# Fitting a nanobody to V-type ATP synthase subunit F

A surface that mixes greasy side chains with charges of both signs is awkward to bind: a partner must shield the hydrocarbon from water without leaving buried polar groups unpaired. That is the problem posed by this site on bacterial V-type ATP synthase subunit F. Every structure and binding outcome here comes from computation rather than experiment.

The target sequence: MNQKAEVAAIGTDESILIFNAVGIRTFMTKSMTEADQIIFQLVNQKFKIIYVSEEIYSNIPETILKYQSQTFPVIIPIPTKEGSQNVGLKKIQENVEKAIGINIF

The starting nanobody: EVQLVESGGGLVQAGGSLRLFCAASGFTFDNDYWAWLRQAPGKRREWVALITSSGRTFYAKSVKDRFTISRDNAKNTVSLQMNSLKPEDTAIYFCAKGILVGGQPRLSWGQGTQVTVSS

Backbone model:
């Protein structure tokens, strides 16, 4: 109840923990089947924004297509390797605030 | 429950150094991580550094090569060595500790310590 239920992040690498450190619900998995199941559960829980690592995004194209025409969820690929540090997080914060009209940090 | 207390903040001239410390009380889990965040006046809170249970470190681009995060598991502490400080580093610095249990992270963070860098 104290965390925002509208934004989540899913990654394959420990760098995804950066999202958790700023208060985003965070899941770590290397299984594309598990990632797809997590997305399904988050959609059922009415999550509006789901960040997924680039590796996951590229490997679940059917799931991406399924939600592509809907207003929610917005599934956003992120780089989770060495290049995803401060710049990516700041842009993610800005995009989330624009998409749902609130500050989640 | 984990409680976090930051220390080591203060006033320093540009080019100087400070070392921040954060101590956790309570139990520990495997697969925890520590992080430092900061918030400057009128700005959003931003991530600064993170260290995982395996010892991997990640840094925001703005502090890379100037800041070093370290953890001491025996003392249940994390530190942030801040070198070559700039006025832009002025902020309240918060430590955070996250514990991943069953895929759901548990996040605690402290009340913060002020760092002021004068030119």
């Amino acid at each position: 109840m104290n965390q925002k239920a509208e934004v989540a992040a899913i990654g394959t690498d420990e760098s995804i923990l950066i999202f958790n450190a700023v208060g985003i619900r965070t899941f770590m998995t290397k299984s594309m089947t598990e990632a797809d199941q997590i997305i399904f559960q988050l959609v059922n829980q009415k999550f509006k924004i789901i960040y997924v690592s680039e590796e996951i995004y590229s490997n679940i194209p059917e799931t991406i297509l399924k939600y592509q025409s809907q207003t929610f969820p917005v599934i956003i690929p992120i780089p989770t390797k060495e290049g995803s540090q401060n710049v990516g997080l700041k842009k993610i914060q800005e995009n989330v605030e624009k998409a749902i009209g609130i500050n989640i940090f | 429950e984990v409680q976090l207390v930051e220390s080591g903040g203060g006033l320093v001239q540009a080019g100087g150094s400070l070392r921040l410390f954060c101590a956790a009380s309570g139990f520990t889990f495997d697969n925890d991580y520590w992080a430092w965040l900061r918030q400057a006046p009128g700005k959003r809170r931003e991530w600064v550094a993170l260290i995982t249970s395996s010892g991997r470190t990640f840094y925001a681009k703005s502090v890379k090569d100037r800041f070093t995060i370290s953890r001491d598991n025996a003392k249940n502490t994390v530190s942030l060595q801040m070198n070559s400080l700039k006025p832009e580093d002025t902020a309240i610095y918060f430590c955070a500790k996250g514990i991943l249990v069953g895929g759901q992270p548990r996040l605690s963070w402290g009340q913060g310590t002020q760092v002021t860098v004068s030119s």

Numbering runs sequentially along each chain, and residues belong to the binder unless marked as the target's.

At the start, Tyr33 in the CDR1 loop lies against target Leu17, Asn20 and Ala21. Trp47 and Leu50 cover target Ile18, while Thr52, Ser54 and Arg56 in CDR2 gather around target Glu14. Each mutant is built from, and compared with, the best design so far: the baseline.

## Pro105 to Glu

Consider Pro105 to Glu, in CDR3. Does it raise, lower or preserve predicted binding? It preserves it.

Proline only grazes target Asn20, whereas glutamate hydrogen-bonds to it and to the backbone of target Thr26, and leans on target Arg25. The cost of stripping water from a carboxylate may cancel these gains. The baseline stays.

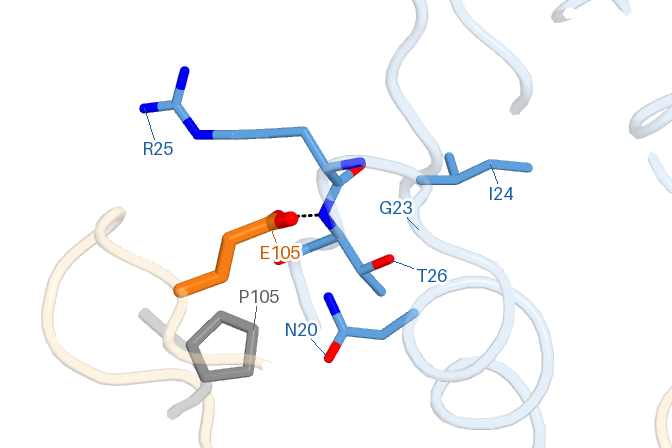
Pro105 to Glu near target Asn20, Arg25 and Thr26, with the old side chain gray, the new one orange and target residues blue. Dashes in these pictures mark polar contacts in a single prediction; the discussion ignores those that don't recur across predictions.

## Arg56 to Asn, Gly103 to Arg, Gln104 to Glu

Would these substitutions strengthen the binder's grip? Yes, they are predicted to.

In CDR3, two glancing contacts become salt bridges: Arg103 with target Glu34, and Glu104 with target Arg25. Arg103 also pairs backbones with target Met28. In CDR2, Asn56 trades salt bridges to target Asp13 and Glu14 for a hydrogen bond to the latter. Charge matching in CDR3 plausibly helps, but the pose shifts and no substitution is isolated. All three enter the baseline.

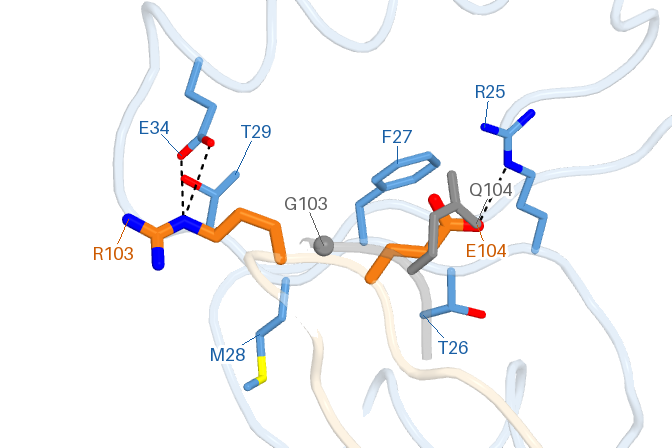
Gly103 to Arg and Gln104 to Glu beside target Arg25, Phe27, Met28 and Glu34.

## Tyr33 to Asp, Leu50 to Val, Phe58 to Leu

Does this mutant weaken or strengthen the modelled association? It weakens it greatly.

No reliable pose emerges. In the baseline, these residues cover the target helix from Glu14 to Ala21, so shrinking them and adding a charge probably spoils the hydrophobic fit.

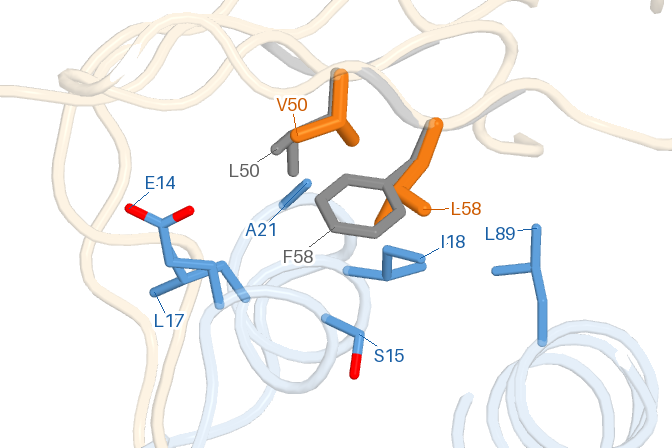
Phe58 to Leu and Leu50 to Val, overlaid on the baseline pose near target Glu14, Leu17 and Ile18.

## Thr52 to Arg, Pro105 to Thr

How does predicted binding fare with this pair? It is severely impaired.

Thr52 normally hydrogen-bonds to target Glu14, and Pro105 rests on target Asn20. Arginine may be too long despite its attractive charge, or CDR3 may miss proline's rigidity. Without a dependable pose, both remain guesses.

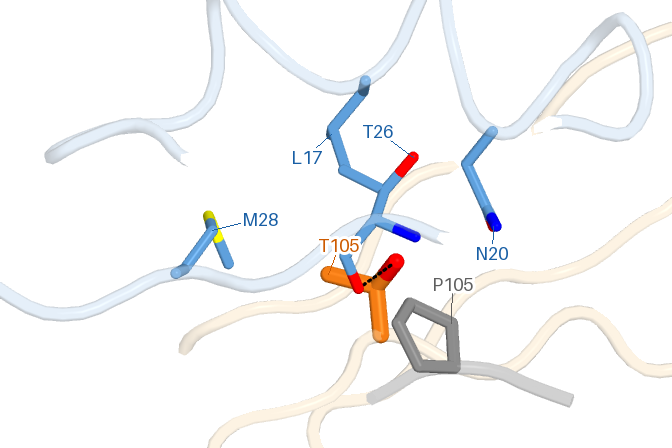
Pro105 to Thr near target Leu17, Asn20, Thr26 and Met28.

## Leu50 to Gly, Thr52 to Leu, Asn56 to Asp

Would these CDR2 changes make the binder better? Probably not; it looks far worse, and its placement is uncertain.

Glycine removes the side chain covering target Leu17 and Ile18. Meanwhile, hydrogen-bond donors to target Glu14 give way to a hydrocarbon and a potentially repulsive acid.

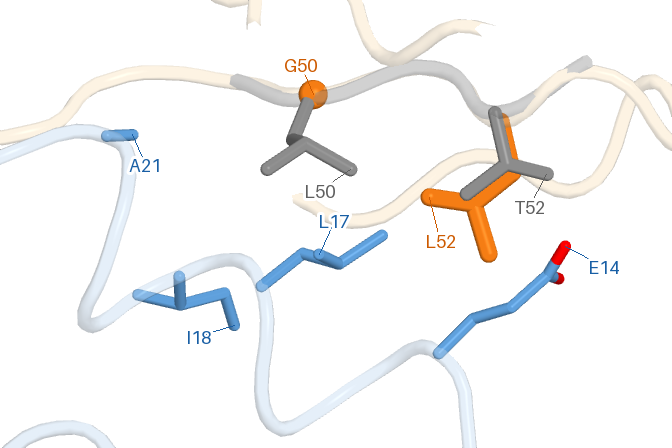
Thr52 to Leu and Leu50 to Gly, overlaid on the baseline pose near target Glu14, Leu17 and Ile18.

## Leu50 to Tyr, Ser54 to Thr, Leu107 to Gln

Consider this trio. Does computed binding rise, fall or hold? It falls sharply.

With no convincing complex, only the old contacts offer clues. Tyrosine may crowd target Leu17 and Ile18, threonine may disturb the hydrogen bond to target Glu14, and glutamine brings polarity where Leu107 meets target Ala21.

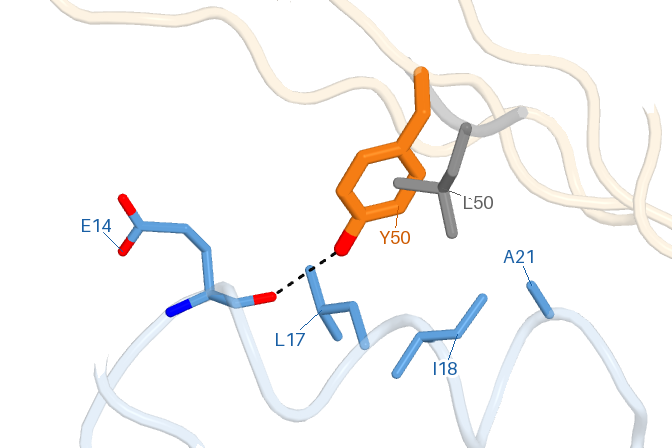
Leu50 to Tyr beside target Glu14, Leu17, Ile18 and Ala21.

## Leu107 to Pro

Would Leu107 to Pro tighten the grip? Yes, predicted binding strengthens.

This CDR3 position moves its contact from target Ala21 to target Asn20, and framework Leu37 now meets the alanine. Pro105 gains contact with target Leu17 and a backbone hydrogen bond to target Asn20. Proline restricts the backbone, so it may hold the loop in a better-fitting shape. It joins the baseline.

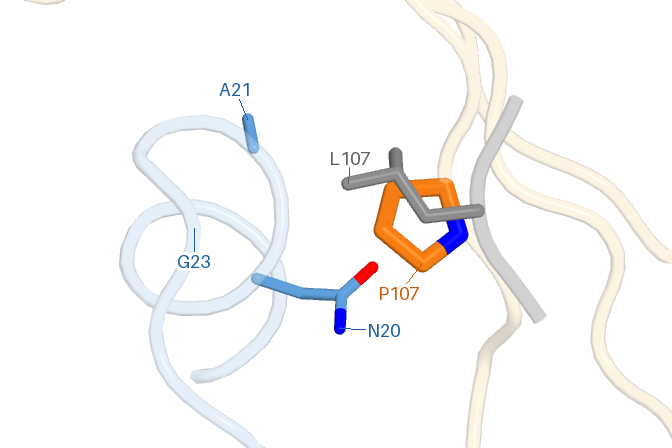
Leu107 to Pro beside target Asn20, Ala21 and Gly23.

## Pro105 to Phe, Arg106 to Tyr

Does this aromatic pair weaken or strengthen the predicted association? It weakens it drastically, leaving no trustworthy pose.

Pro105 sits among target Leu17, Asn20 and Thr26, while Arg106 merely brushes the asparagine. A large nonpolar ring might suit this partly polar spot poorly, though the contacts do not establish a cause.

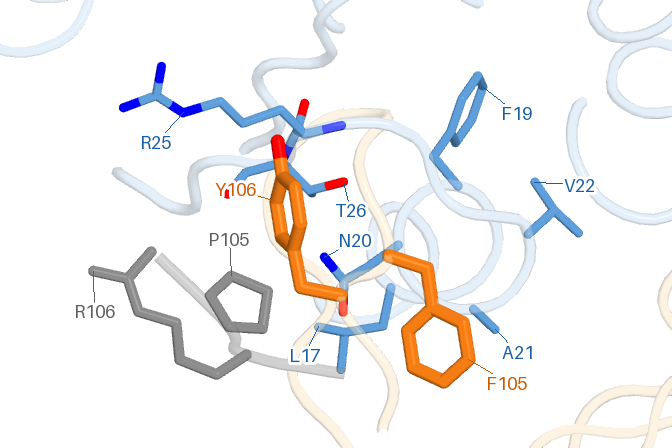
Pro105 to Phe and Arg106 to Tyr, overlaid on the baseline pose near target Leu17, Asn20 and Thr26.

## Thr52 to Ser, Pro105 to Phe, Arg106 to Tyr

What becomes of modelled binding when serine accompanies the same pair? It is again badly impaired.

Serine retains the hydroxyl that Thr52 offers target Glu14 but lacks its methyl group. The complex remains unresolved, and since the aromatic pair already does that alone, we learn little about serine.

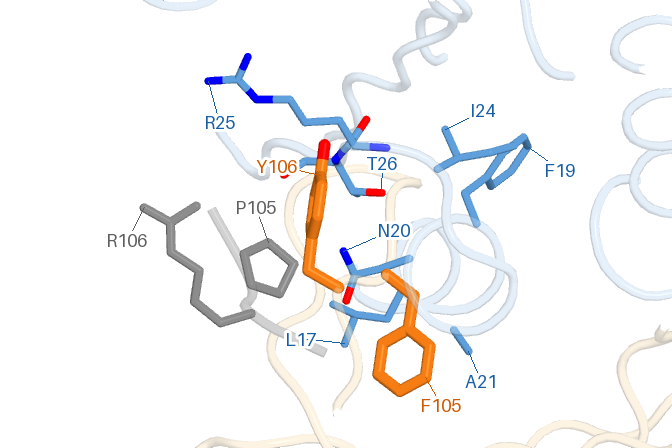
Pro105 to Phe and Arg106 to Tyr in this mutant, overlaid on the baseline pose near target Asn20, Arg25 and Thr26.

## Arg103 to Gly, Glu104 to Gln

Would restoring these starting residues improve the binder? Probably not; the prediction is worse.

Both form backbone hydrogen bonds with target Thr26, but the salt bridges to target Glu34 and Arg25 vanish, and Pro105 loses its packing. With Asn56 untouched, this suggests that the charged pair contributes in its own right.

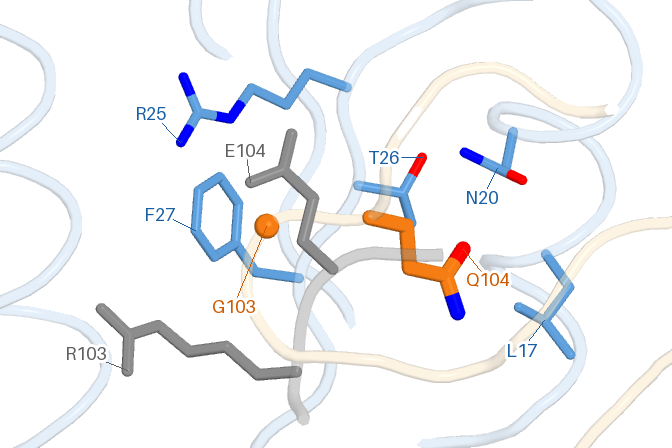
Arg103 to Gly and Glu104 to Gln near target Asn20, Arg25 and Thr26, with the baseline overlaid on the new pose.

## Leu50 to Gly, Pro107 to Ile

Take these two together. Do they raise, lower or preserve expected binding? They lower it steeply.

The binder cannot be placed with confidence. Glycine probably leaves a gap over target Leu17 and Ile18, while isoleucine may loosen the loop where proline meets target Asn20.

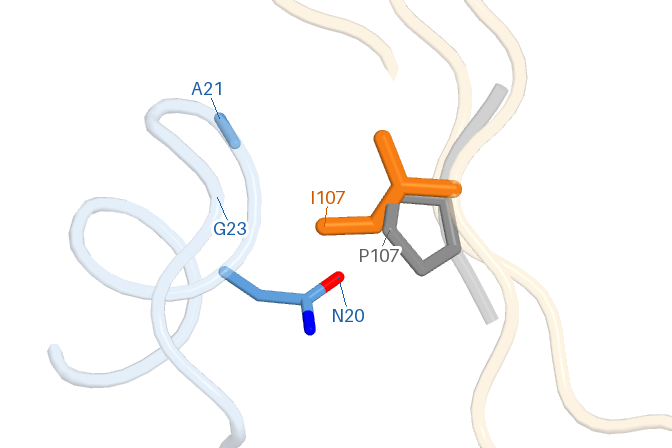
Pro107 to Ile, overlaid on the baseline pose near target Asn20, Ala21 and Gly23.

## Ser54 to Arg, Glu104 to His

Would this mutant hold the target more firmly? No, its predicted grip weakens.

Arg54 turns a hydrogen bond with target Glu14 into a salt bridge. However, His104 touches target Arg25 without glutamate's charge pairing, and Arg103 loses its backbone bond to target Met28. The new bridge apparently cannot offset the disruption in CDR3.

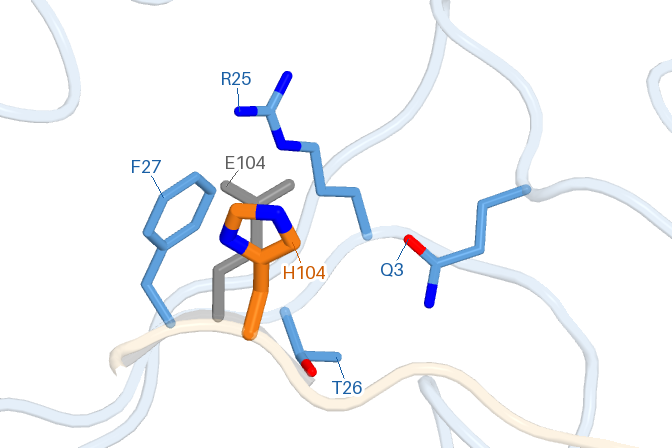
Glu104 to His beside target Arg25, Thr26 and Phe27.

## Tyr33 to Val, Thr52 to Asn, Arg103 to Gln

Do these changes weaken or strengthen the computed association? They weaken it severely, and no clear pose survives.

Valine cannot reproduce tyrosine's hydrogen bonds to target Asn20 and the backbone of target Ala21. Asparagine alters the donor geometry at target Glu14, and glutamine lacks the charge that pairs with target Glu34. Any of these could contribute.

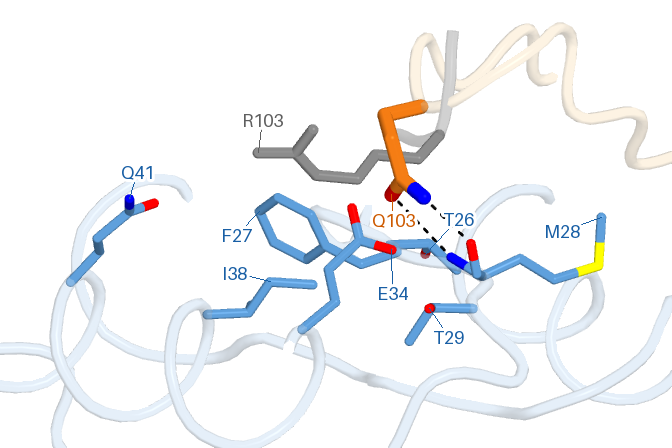
Arg103 to Gln near target Met28, Thr29 and Glu34.

## Arg103 to Gly, Glu104 to Gln, Pro105 to Gly

How does predicted binding respond to this CDR3 rewrite? It is essentially unchanged, so the baseline stays.

The salt bridges go, but Gln104 pairs backbones with target Thr26, Gly105 keeps the backbone bond to target Asn20, and Leu100 reaches target Met28. The first two substitutions fare worse without Gly105, whose flexibility may permit an alternative fit.

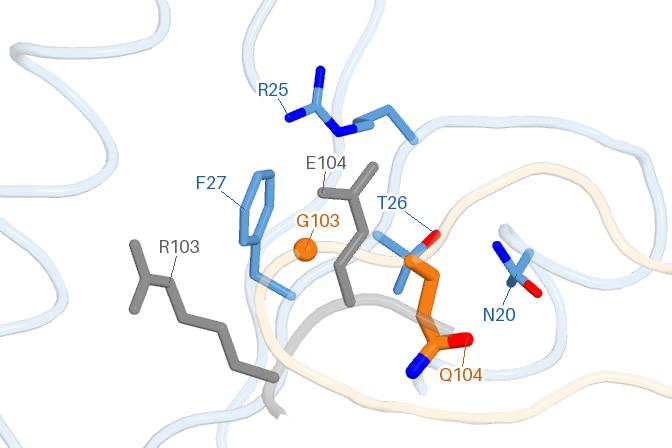
Arg103 to Gly and Glu104 to Gln near target Asn20, Thr26 and Phe27, with the baseline overlaid on the new pose.

## Tyr33 to Ser, Leu50 to Phe, Pro107 to Gly

Would this combination make a better binder? Probably not; it looks much worse.

The modelled pose changes. Positions 33 and 50 leave the patch around target Leu17: Ser33 hydrogen-bonds to target Gln37, and Phe50 lies against target Gln37 and Gln41. Gly107 makes no lasting contact. The reshaped surface seems no longer to match the original site.

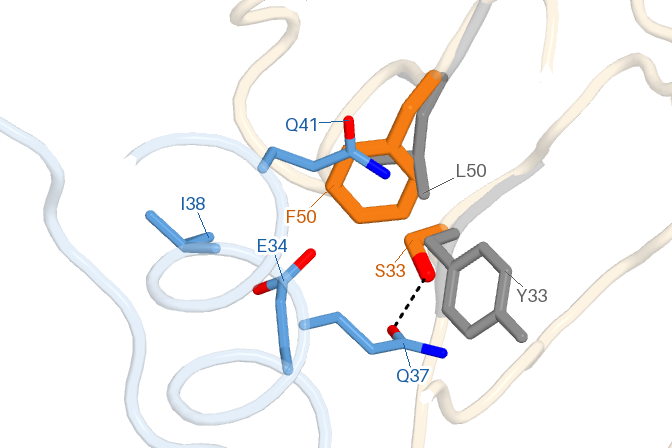
Tyr33 to Ser and Leu50 to Phe near target Gln37 and Gln41, with the baseline overlaid on the new pose.

## Pro105 to Tyr, Arg106 to Tyr

Consider tyrosine at both positions. Does it raise, lower or preserve predicted binding? It raises it, and both enter the baseline.

Tyr105 keeps proline's contacts with target Leu17 and Asn20, extends to target Met28, and pairs backbones with target Thr26. Tyr106, like arginine, only skims target Asn20.

The much poorer Phe105 and Tyr106 mutant differs only by the hydroxyl at position 105. That group may make the ring easier to accommodate at a partly exposed site, but the modelled hydrogen bonds use the residue's backbone and do not explain the gap.

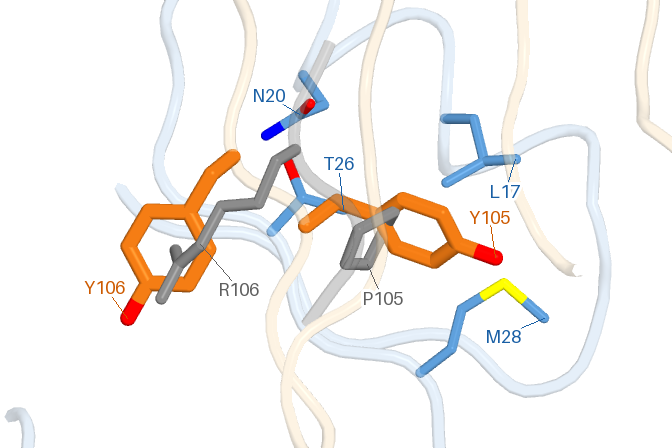
Pro105 to Tyr and Arg106 to Tyr beside target Leu17, Asn20, Thr26 and Met28.

## Tyr33 to Pro, Ser54 to Asp, Tyr105 to His

Would these substitutions strengthen the grip? No, it is predicted to be far weaker, with no settled pose.

Proline removes tyrosine's ring and hydroxyl from target Asn20 and Ala21, aspartate may repel target Glu14, and histidine offers less surface to target Leu17 and Met28. Their effects cannot be separated.

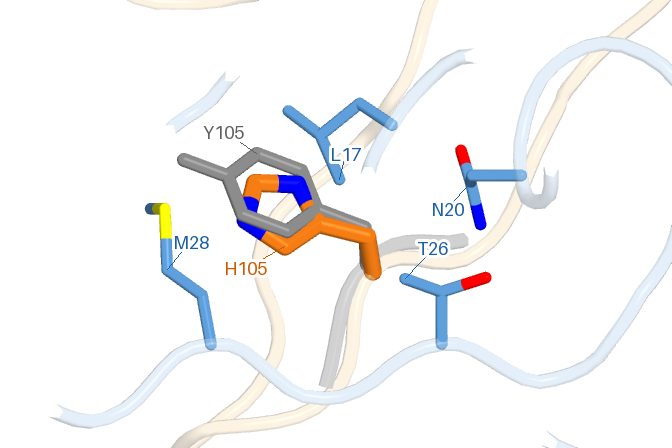
Tyr105 to His near target Leu17, Asn20, Thr26 and Met28.

## What this target wants

The best design carries Arg56 to Asn, Gly103 to Arg, Gln104 to Glu, Pro105 to Tyr, Arg106 to Tyr and Leu107 to Pro. Its predicted binding is far better than the starting nanobody's, and its interface is confidently modelled.

Its sequence: EVQLVESGGGLVQAGGSLRLFCAASGFTFDNDYWAWLRQAPGKRREWVALITSSGNTFYAKSVKDRFTISRDNAKNTVSLQMNSLKPEDTAIYFCAKGILVGREYYPSWGQGTQVTVSS

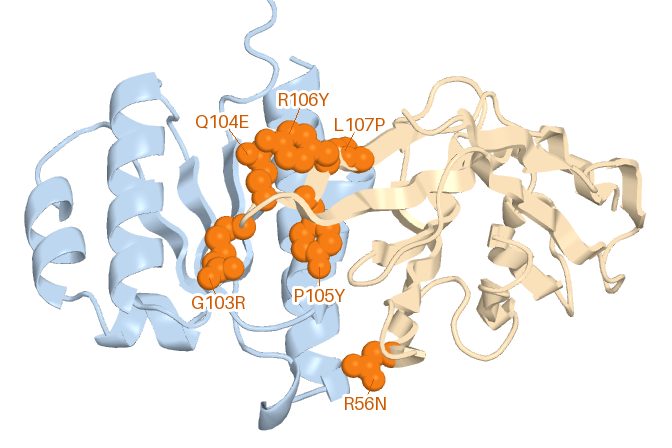
The final complex, with the target pale blue, the binder pale orange and side chains that differ from the start as orange spheres.

The predictions favor a hydrophobic core of Tyr33, Trp47, Leu50 and Phe58 over target Leu17, Ile18, Ala21 and Leu89. Beside it, they favor compact neutral donors around target Glu14: Thr52, Ser54 and Asn56.

In CDR3, they favor Arg103 and Glu104 opposite target Glu34 and Arg25, although a flexible, neutral stretch matches the design that still has Pro105. Proline suits position 107, and tyrosine at 105 does far better than phenylalanine alongside Tyr106, whose own contribution is unknown.

The predictions argue against replacing Tyr33 or Leu50, or putting acidic or bulky residues around target Glu14. Those substitutions always come with others, so they are cautions about regions rather than verdicts on single residues.